Nanobody mutations against acyl carrier protein

The target, acyl carrier protein: MNDSNLLAEITSIVRQAGRIPNQLVVTAESRMVEDLNIDSLDLVNVVLKVQDHFDVVIDDEDMPNLRRVSDLAAFVAERRGSAAA

The starting nanobody: QVQLQESGGGLVQAGGSLRLSCAASGHNFSILAVGWFRQAPGKEREFVGAISVLTGRTSYADSVKDRFTISRDNAKNTVYLEMNNLKPEDTAVYYCAAVDFFRRPGTSPGDYDYWGQGTQVTVSS

Structure prediction before any mutation:
């Protein structure tokens, strides 16, 4: 799976679990709270969906580094790369 | 803006129990963790315990470990502090505090972004 497919999957999860309005543009650089207005419950759901879909663990200590859509994608990519290697 | 509201405080006899609630409300906010602090007259505000809204992981100050339990109800945006086997030295104003989703939680008041107004707990001997 290449990084462009991963980013597309992450973006889809963020839109669905974050309940993003159709007219709001989501990019790799979008900040989930500040730009996409995802609230606490929805953000928990985004994280849980990413964990379940990609079989990764996201802990409290990871969250400061996961502000943007691309940060989630990079996190998943690193965990897959580490596990597969 | 986040608003935190404590409730459930009161007067109780030593050995008794109380459950405090911390309800969060507001708009455009994301909370990673809720912490409980307490302040006795003439003393500094001290850490009691905390829970992650994300993972449910808890931590406690040594003085309350095995007597206090923190739990959450994410659907209600509410965190609870169950206090058992209360002692006169537990008498204090209890505060809930919350940390933004992208900050690290901790045991210092400065680690928390939002604060409730406090609820009094008085344990008589």

The target site combines hydrophobic helix residues, including Val33, Leu43, Val44, Val47 and Met63, with polar ones such as Ser40, Asp59 and Asp60. The nanobody reaches it with all three CDR loops.

All structures and binding effects here are computed, and none of these nanobodies has been made or measured. Residues are numbered sequentially along each chain, not by an antibody scheme. Each variant is built on and compared with the template, the best design so far.

1. What does Phe101→Tyr do in CDR3? The variant is a comparable predicted binder, and the template stays. The ring keeps target Leu43 and Met63, gives up Val44, reaches Val33 and Arg67, and hydrogen-bonds to the Arg67 backbone. Binder Phe102 loses target Val33, so gains and losses may cancel.

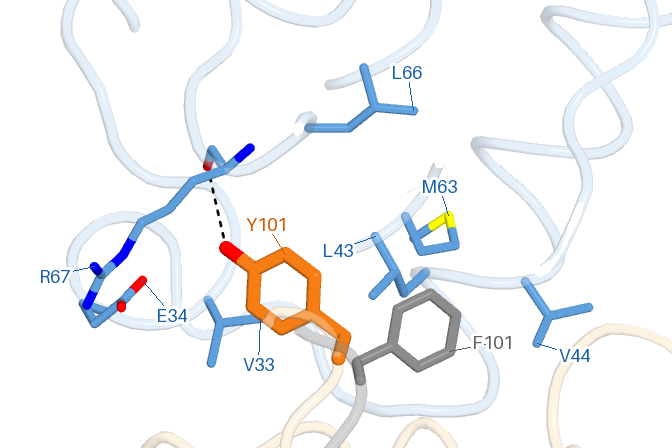
Phe101→Tyr near target Leu43, Val44, Met63 and Arg67, with the old side chain gray, the new one orange and target residues blue. Dashes in these pictures mark polar contacts in a single prediction; the description keeps to bonds found in a majority of the models.

2. How does Ser30→Ala fare in CDR1? It gives a better predicted binder and becomes the template. Serine lay against target Val33, whereas alanine rests on Ser40, and binder Phe102 gains target Leu43. The hydroxyl had no hydrogen bond to the target, so removing it probably costs little and may let the loops settle closer.

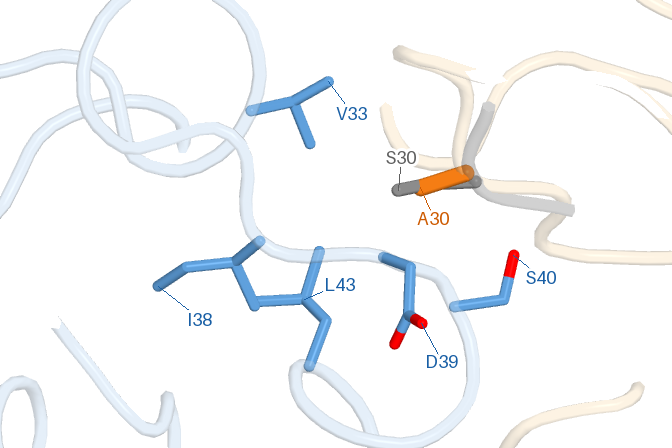
Ser30→Ala with target Val33, Ser40 and Leu43.

3. What follows from Phe29→Leu in CDR1? The result is a poorer predicted binder. Phenylalanine only grazed target Val33 and Ile38 to Ser40, while leucine's backbone hydrogen-bonds to Ser40. However, binder Phe101 loses target Val44 and Phe102 loses target Leu43, which may outweigh that gain.

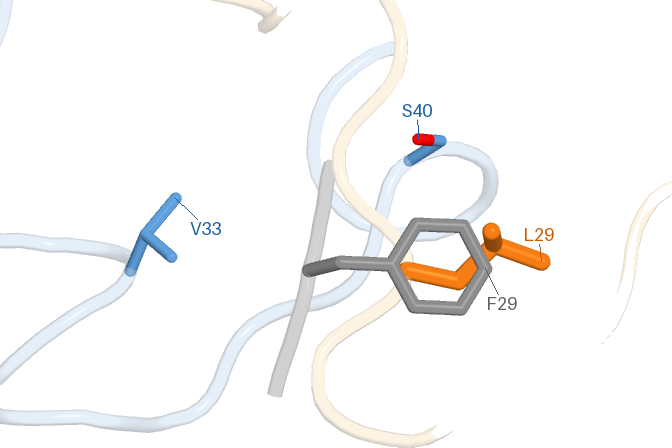
Phe29→Leu beside target Val33 and Ser40.

4. What about Ile31→Asp/Ser52→Ala, in CDR1 and CDR2? This is a far poorer predicted binder, and it cannot be placed reliably on the target. In the template, the Ile31 backbone hydrogen-bonds to target Ser40, and Ser52 to target Asp60. Alanine lacks the hydroxyl for that bond, and aspartate brings negative charge toward an acidic site; either could be responsible.

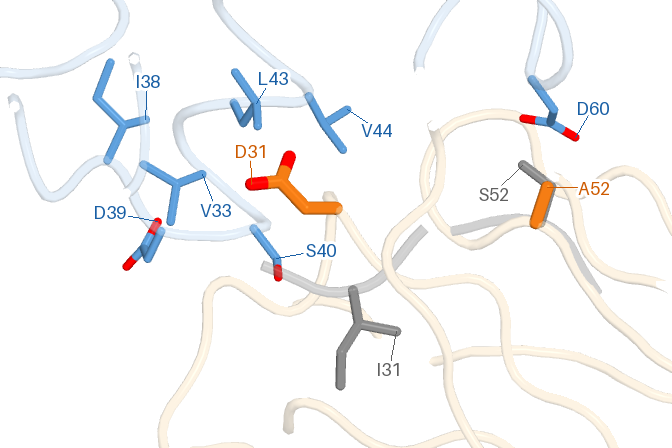
Ile31→Asp/Ser52→Ala laid onto the earlier design's pose, with target Asp39, Ser40 and Asp60.

5. How does Leu32→Tyr play out in CDR1? The variant is a poorer predicted binder. Tyrosine keeps leucine's contacts with target Asp60 and Met63 and adds hydrogen bonds to Asp60. Yet binder Phe101 loses target Val44, and Phe102 loses target Leu43 and Met63, suggesting that the larger ring displaces CDR3 from the hydrophobic surface.

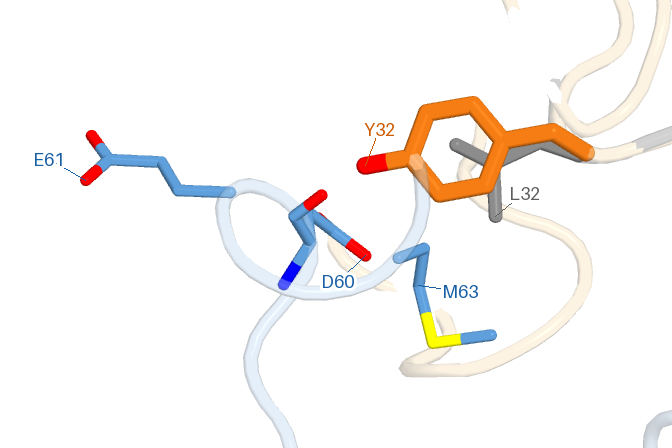
Leu32→Tyr near target Asp60 and Met63.

6. What happens with Asn28→Thr in CDR1? A poorer predicted binder results. Asparagine hydrogen-bonds to target Asn37, which the shorter threonine only brushes, and binder Phe102 loses target Leu43 and Leu66. The amide's reach seems to help anchor this edge of the interface.

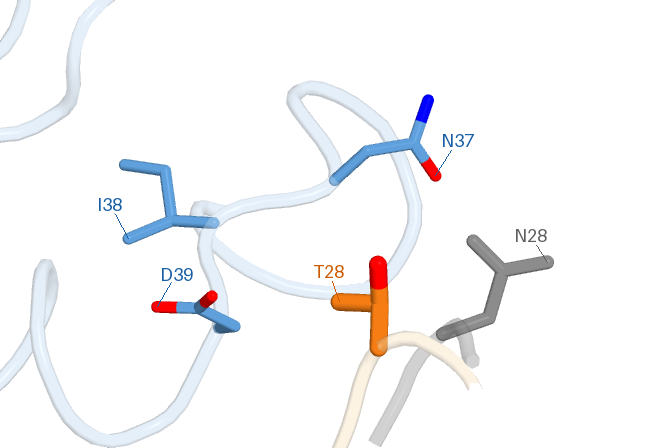
Asn28→Thr beside target Asn37, Ile38 and Asp39.

7. How does Phe101→Tyr/Arg103→Phe compare? This CDR3 pair makes a poorer predicted binder. Tyr101 again trades target Val44 for Val33 and Arg67, now without the hydrogen bond. Arg103 skimmed target Pro64, while Phe103 finds no lasting contact, and binder Phe102 loses target Val33 and Leu43. Tyr101 alone was neutral on an earlier template, which casts suspicion on Phe103 without proving it responsible.

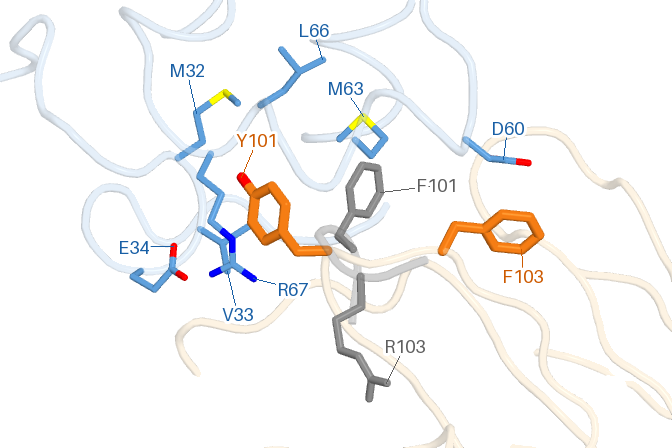
Phe101→Tyr/Arg103→Phe with target Val33, Met63, Leu66 and Arg67.

8. What comes of Leu54→Arg/Phe102→Tyr, in CDR2 and CDR3? The variant is a much poorer predicted binder, with no dependable binding position. Leu54 had covered target Val44, Val47 and Met63, and Phe102 target Val33, Leu43, Met63, Leu66 and Arg67. Burying a charge or a hydroxyl on these largely nonpolar patches may be costly, but the two effects cannot be separated.

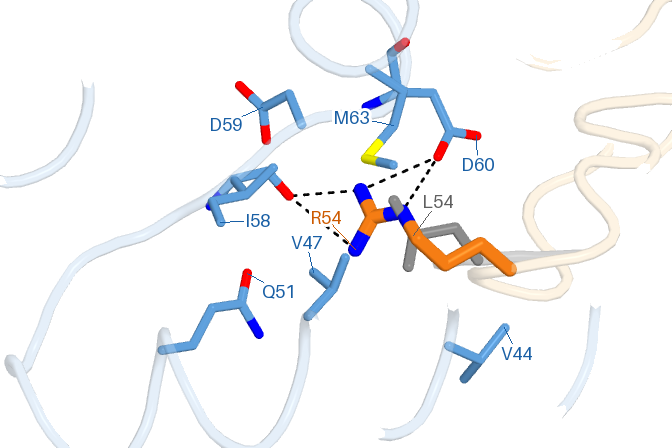
Leu54→Arg near target Val44, Val47 and Met63.

9. What does Pro105→Phe change in CDR3? It yields a better predicted binder, the new template. Proline had no steady hold on the target, whereas phenylalanine lies against target Asp60. Binder Thr55 also closes onto that residue as Leu32 leaves it. The ring probably helps by extending the contact surface from a previously idle position.

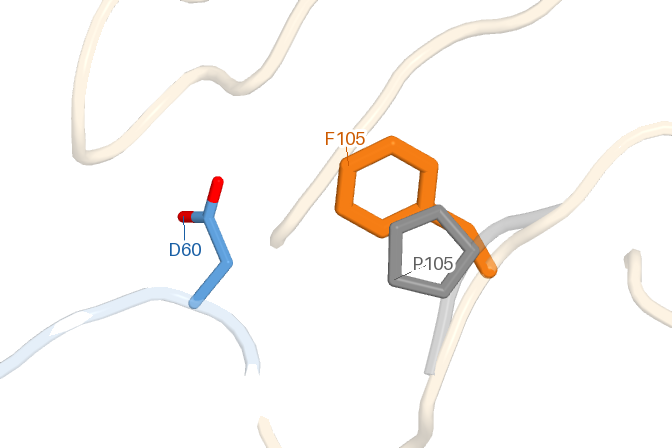
Pro105→Phe beside target Asp60.

10. How does Phe29→Leu behave on this template? Here it is a far poorer predicted binder. Leucine only grazes target Asp39 and Ser40, much as phenylalanine did, and its earlier backbone hydrogen bonds do not appear. The contacts do not explain so large a drop.

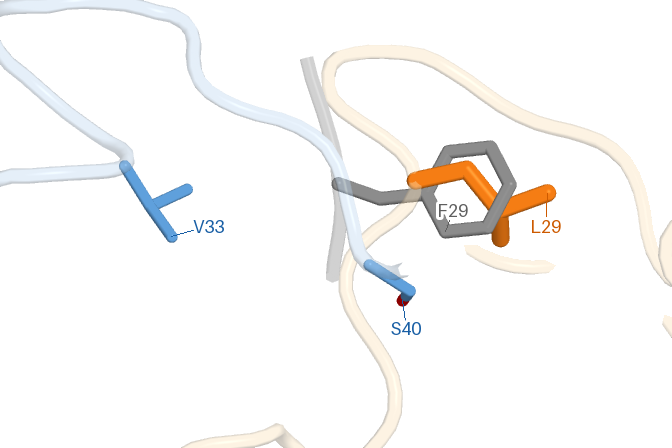
Phe29→Leu with target Val33 and Ser40.

11. What is the effect of Leu54→Tyr in CDR2? The variant is a better predicted binder and takes over as template. Tyrosine keeps leucine's contacts with target Val44, Val47 and Met63, extends to Leu48, Ile58 and Asp59, and hydrogen-bonds to Gln51 and the Ile58 backbone. Although binder Phe102 loses target Met63, the patch seems well suited to a broad ring whose hydroxyl finds polar partners at the rim.

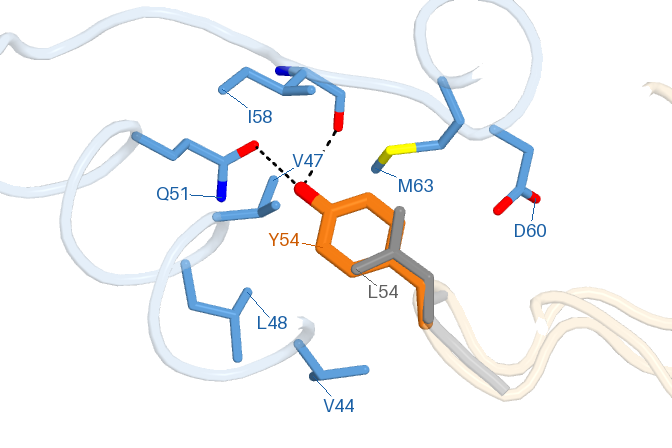
Leu54→Tyr among target Val44, Val47, Leu48, Gln51, Ile58 and Met63.

12. Where does Ser52→Pro lead in CDR2? To a far poorer predicted binder, whose placement on the target is uncertain. Proline cannot supply serine's hydrogen bond to target Asp60 and may also distort the loop. Both variants lacking Ser52 fare badly, consistent with an important role for its hydroxyl.

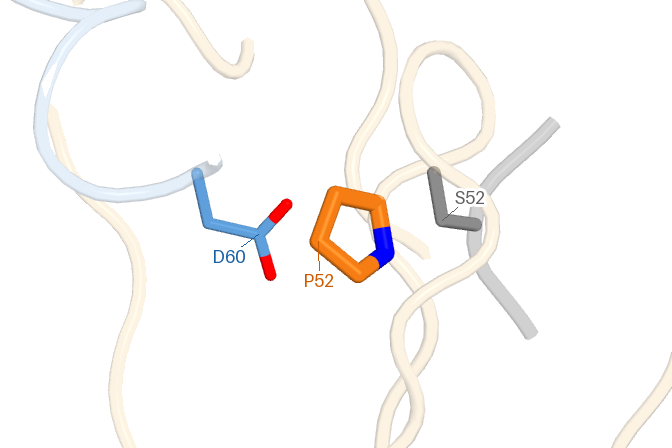
Ser52→Pro beside target Asp60.

13. What about Phe29→Val/Arg103→Lys, in CDR1 and CDR3? Together they make a better predicted binder, and both are carried forward. The Val29 backbone hydrogen-bonds to target Ser40, which phenylalanine only brushed. Binder Asn28 gains packing against target Asn37 and Asp39, and Ala30 shifts from target Ser40 to Val33. Lys103, like arginine, stays peripheral, skimming target Pro64 and now Arg67. A better-seated CDR1 is plausible, but neither mutation is tried alone, and Leu29 once made similar bonds without benefit.

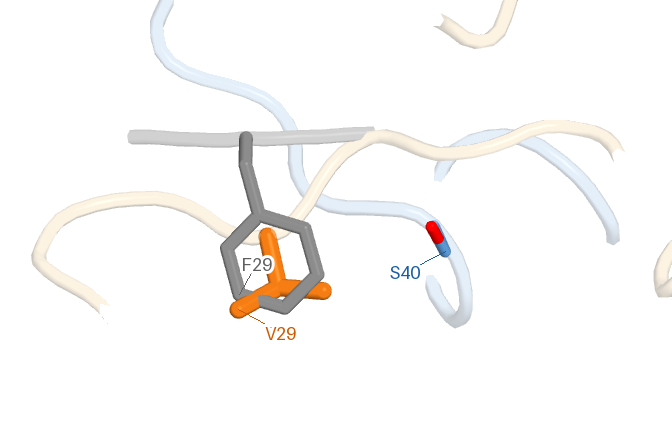
Phe29→Val beside target Ser40.

14. How does Ala30→Tyr/Ile31→His fare in CDR1? The pair gives a much poorer predicted binder. Tyr30 keeps alanine's contact with target Val33 but loses Asp39, and the backbones at both positions hydrogen-bond to target Ser40. Binder Asn28 loses its packing against target Asn37 and Asp39, and Phe101 loses target Ser40. One or both rings may crowd this close-fitting stretch.

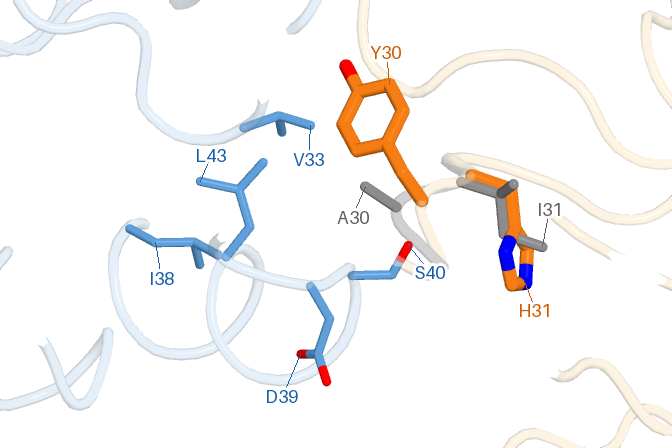
Ala30→Tyr/Ile31→His near target Val33, Asp39 and Ser40.

15. What do Phe102→His/Phe105→Leu do in CDR3? The outcome is a far poorer predicted binder, with no trustworthy model of the complex. Phe102 had spanned target Met32, Val33, Leu43, Met63, Leu66 and Arg67, while Phe105 lay against target Asp60. The smaller, more polar histidine probably suits that hydrophobic hollow badly, though Leu105 may contribute.

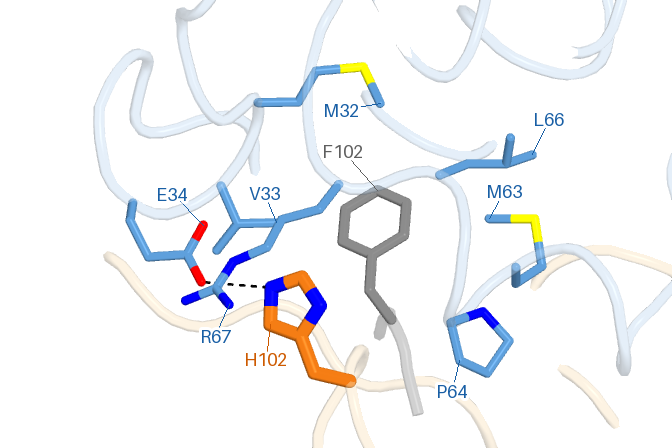
Phe102→His near target Met32, Val33, Met63, Leu66 and Arg67.

16. And Phe102→Leu on its own? It is a far poorer predicted binder. Of phenylalanine's target partners, leucine retains only Arg67, and the backbone hydrogen bond to it disappears. CDR1 also loosens, with Asn28 losing packing and Val29 its bond to the target Ser40 backbone. Hydrophobicity alone seems insufficient here without the ring's size and shape.

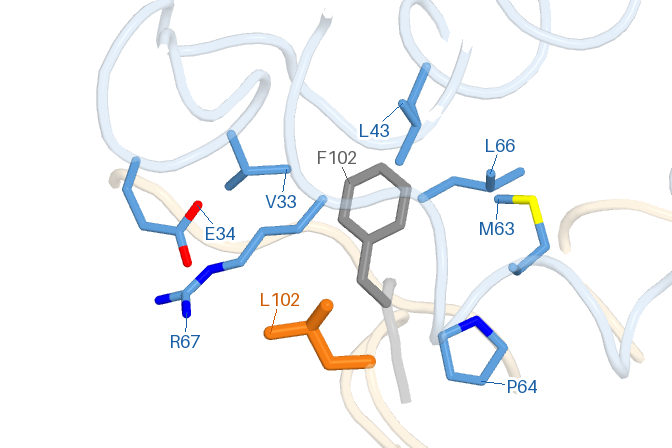
Phe102→Leu near target Val33, Leu43, Met63, Leu66 and Arg67.

17. What follows from Leu32→Asn in CDR1? The variant is a much poorer predicted binder. Leucine rests on target Met63, whereas asparagine only brushes Met63 and Asp60. Binder Asp100 gains a salt bridge to target Arg67, and framework Asn74 reaches target Leu41, but Asn28 loses packing and Val29 its bond to the target Ser40 backbone. A polar amide seems a poor substitute for nonpolar contact with methionine.

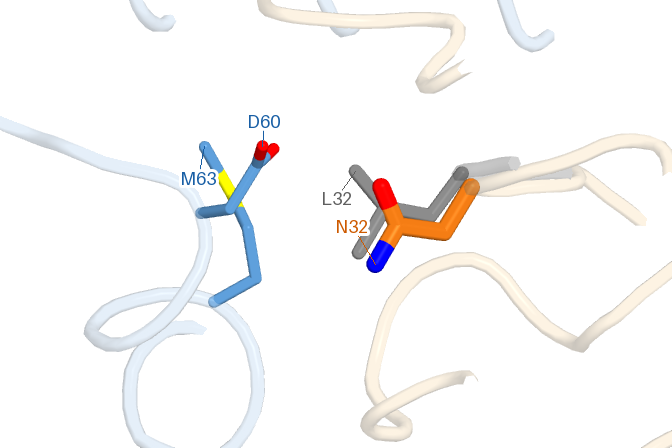
Leu32→Asn beside target Asp60 and Met63.

The best design overall is variant 13, carrying Phe29→Val/Ser30→Ala/Leu54→Tyr/Arg103→Lys/Pro105→Phe. It is a far better predicted binder than the starting nanobody, and its interface is modelled with confidence.

Its sequence: QVQLQESGGGLVQAGGSLRLSCAASGHNVAILAVGWFRQAPGKEREFVGAISVYTGRTSYADSVKDRFTISRDNAKNTVYLEMNNLKPEDTAVYYCAAVDFFKRFGTSPGDYDYWGQGTQVTVSS

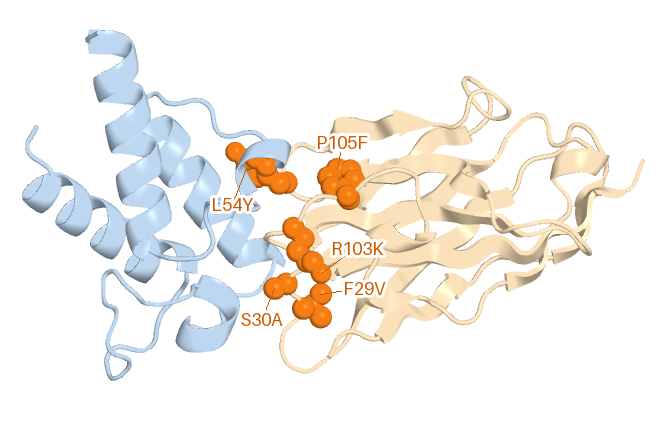
The final complex, with the target pale blue, the binder pale orange and side chains that differ from the start as orange spheres.

What does this target want from a binder? The predictions favor aromatic rings over its hydrophobic surface: binder Phe102 in the hollow around target Val33, Leu43, Met63 and Leu66, binder Phe101 over target Leu43 and Val44, and binder Tyr54 across target Val44 to Leu48, with a hydroxyl to reach Gln51. Tyrosine is tolerated at binder position 101 but offers no advantage.

Around target Asp59 and Asp60, the favored design keeps hydrogen bonds from binder Ser52 and Thr55 and salt bridges from Arg57, and adds Phe105 alongside. In CDR1, it has Asn28 bonding to target Asn37, compact Val29 and Ala30, backbone bonds from Val29 and Ile31 to target Ser40, and Leu32 against target Met63. Val29 is supported only in combination with Lys103.

The predictions argue against removing the ring at binder position 102, replacing Ser52, shortening Asn28, putting leucine at 29, placing rings at both 30 and 31, or exchanging Leu32 for tyrosine or asparagine. They favor new hydrogen bonds where the hydrophobic packing is largely preserved, and not where it is given up to make them.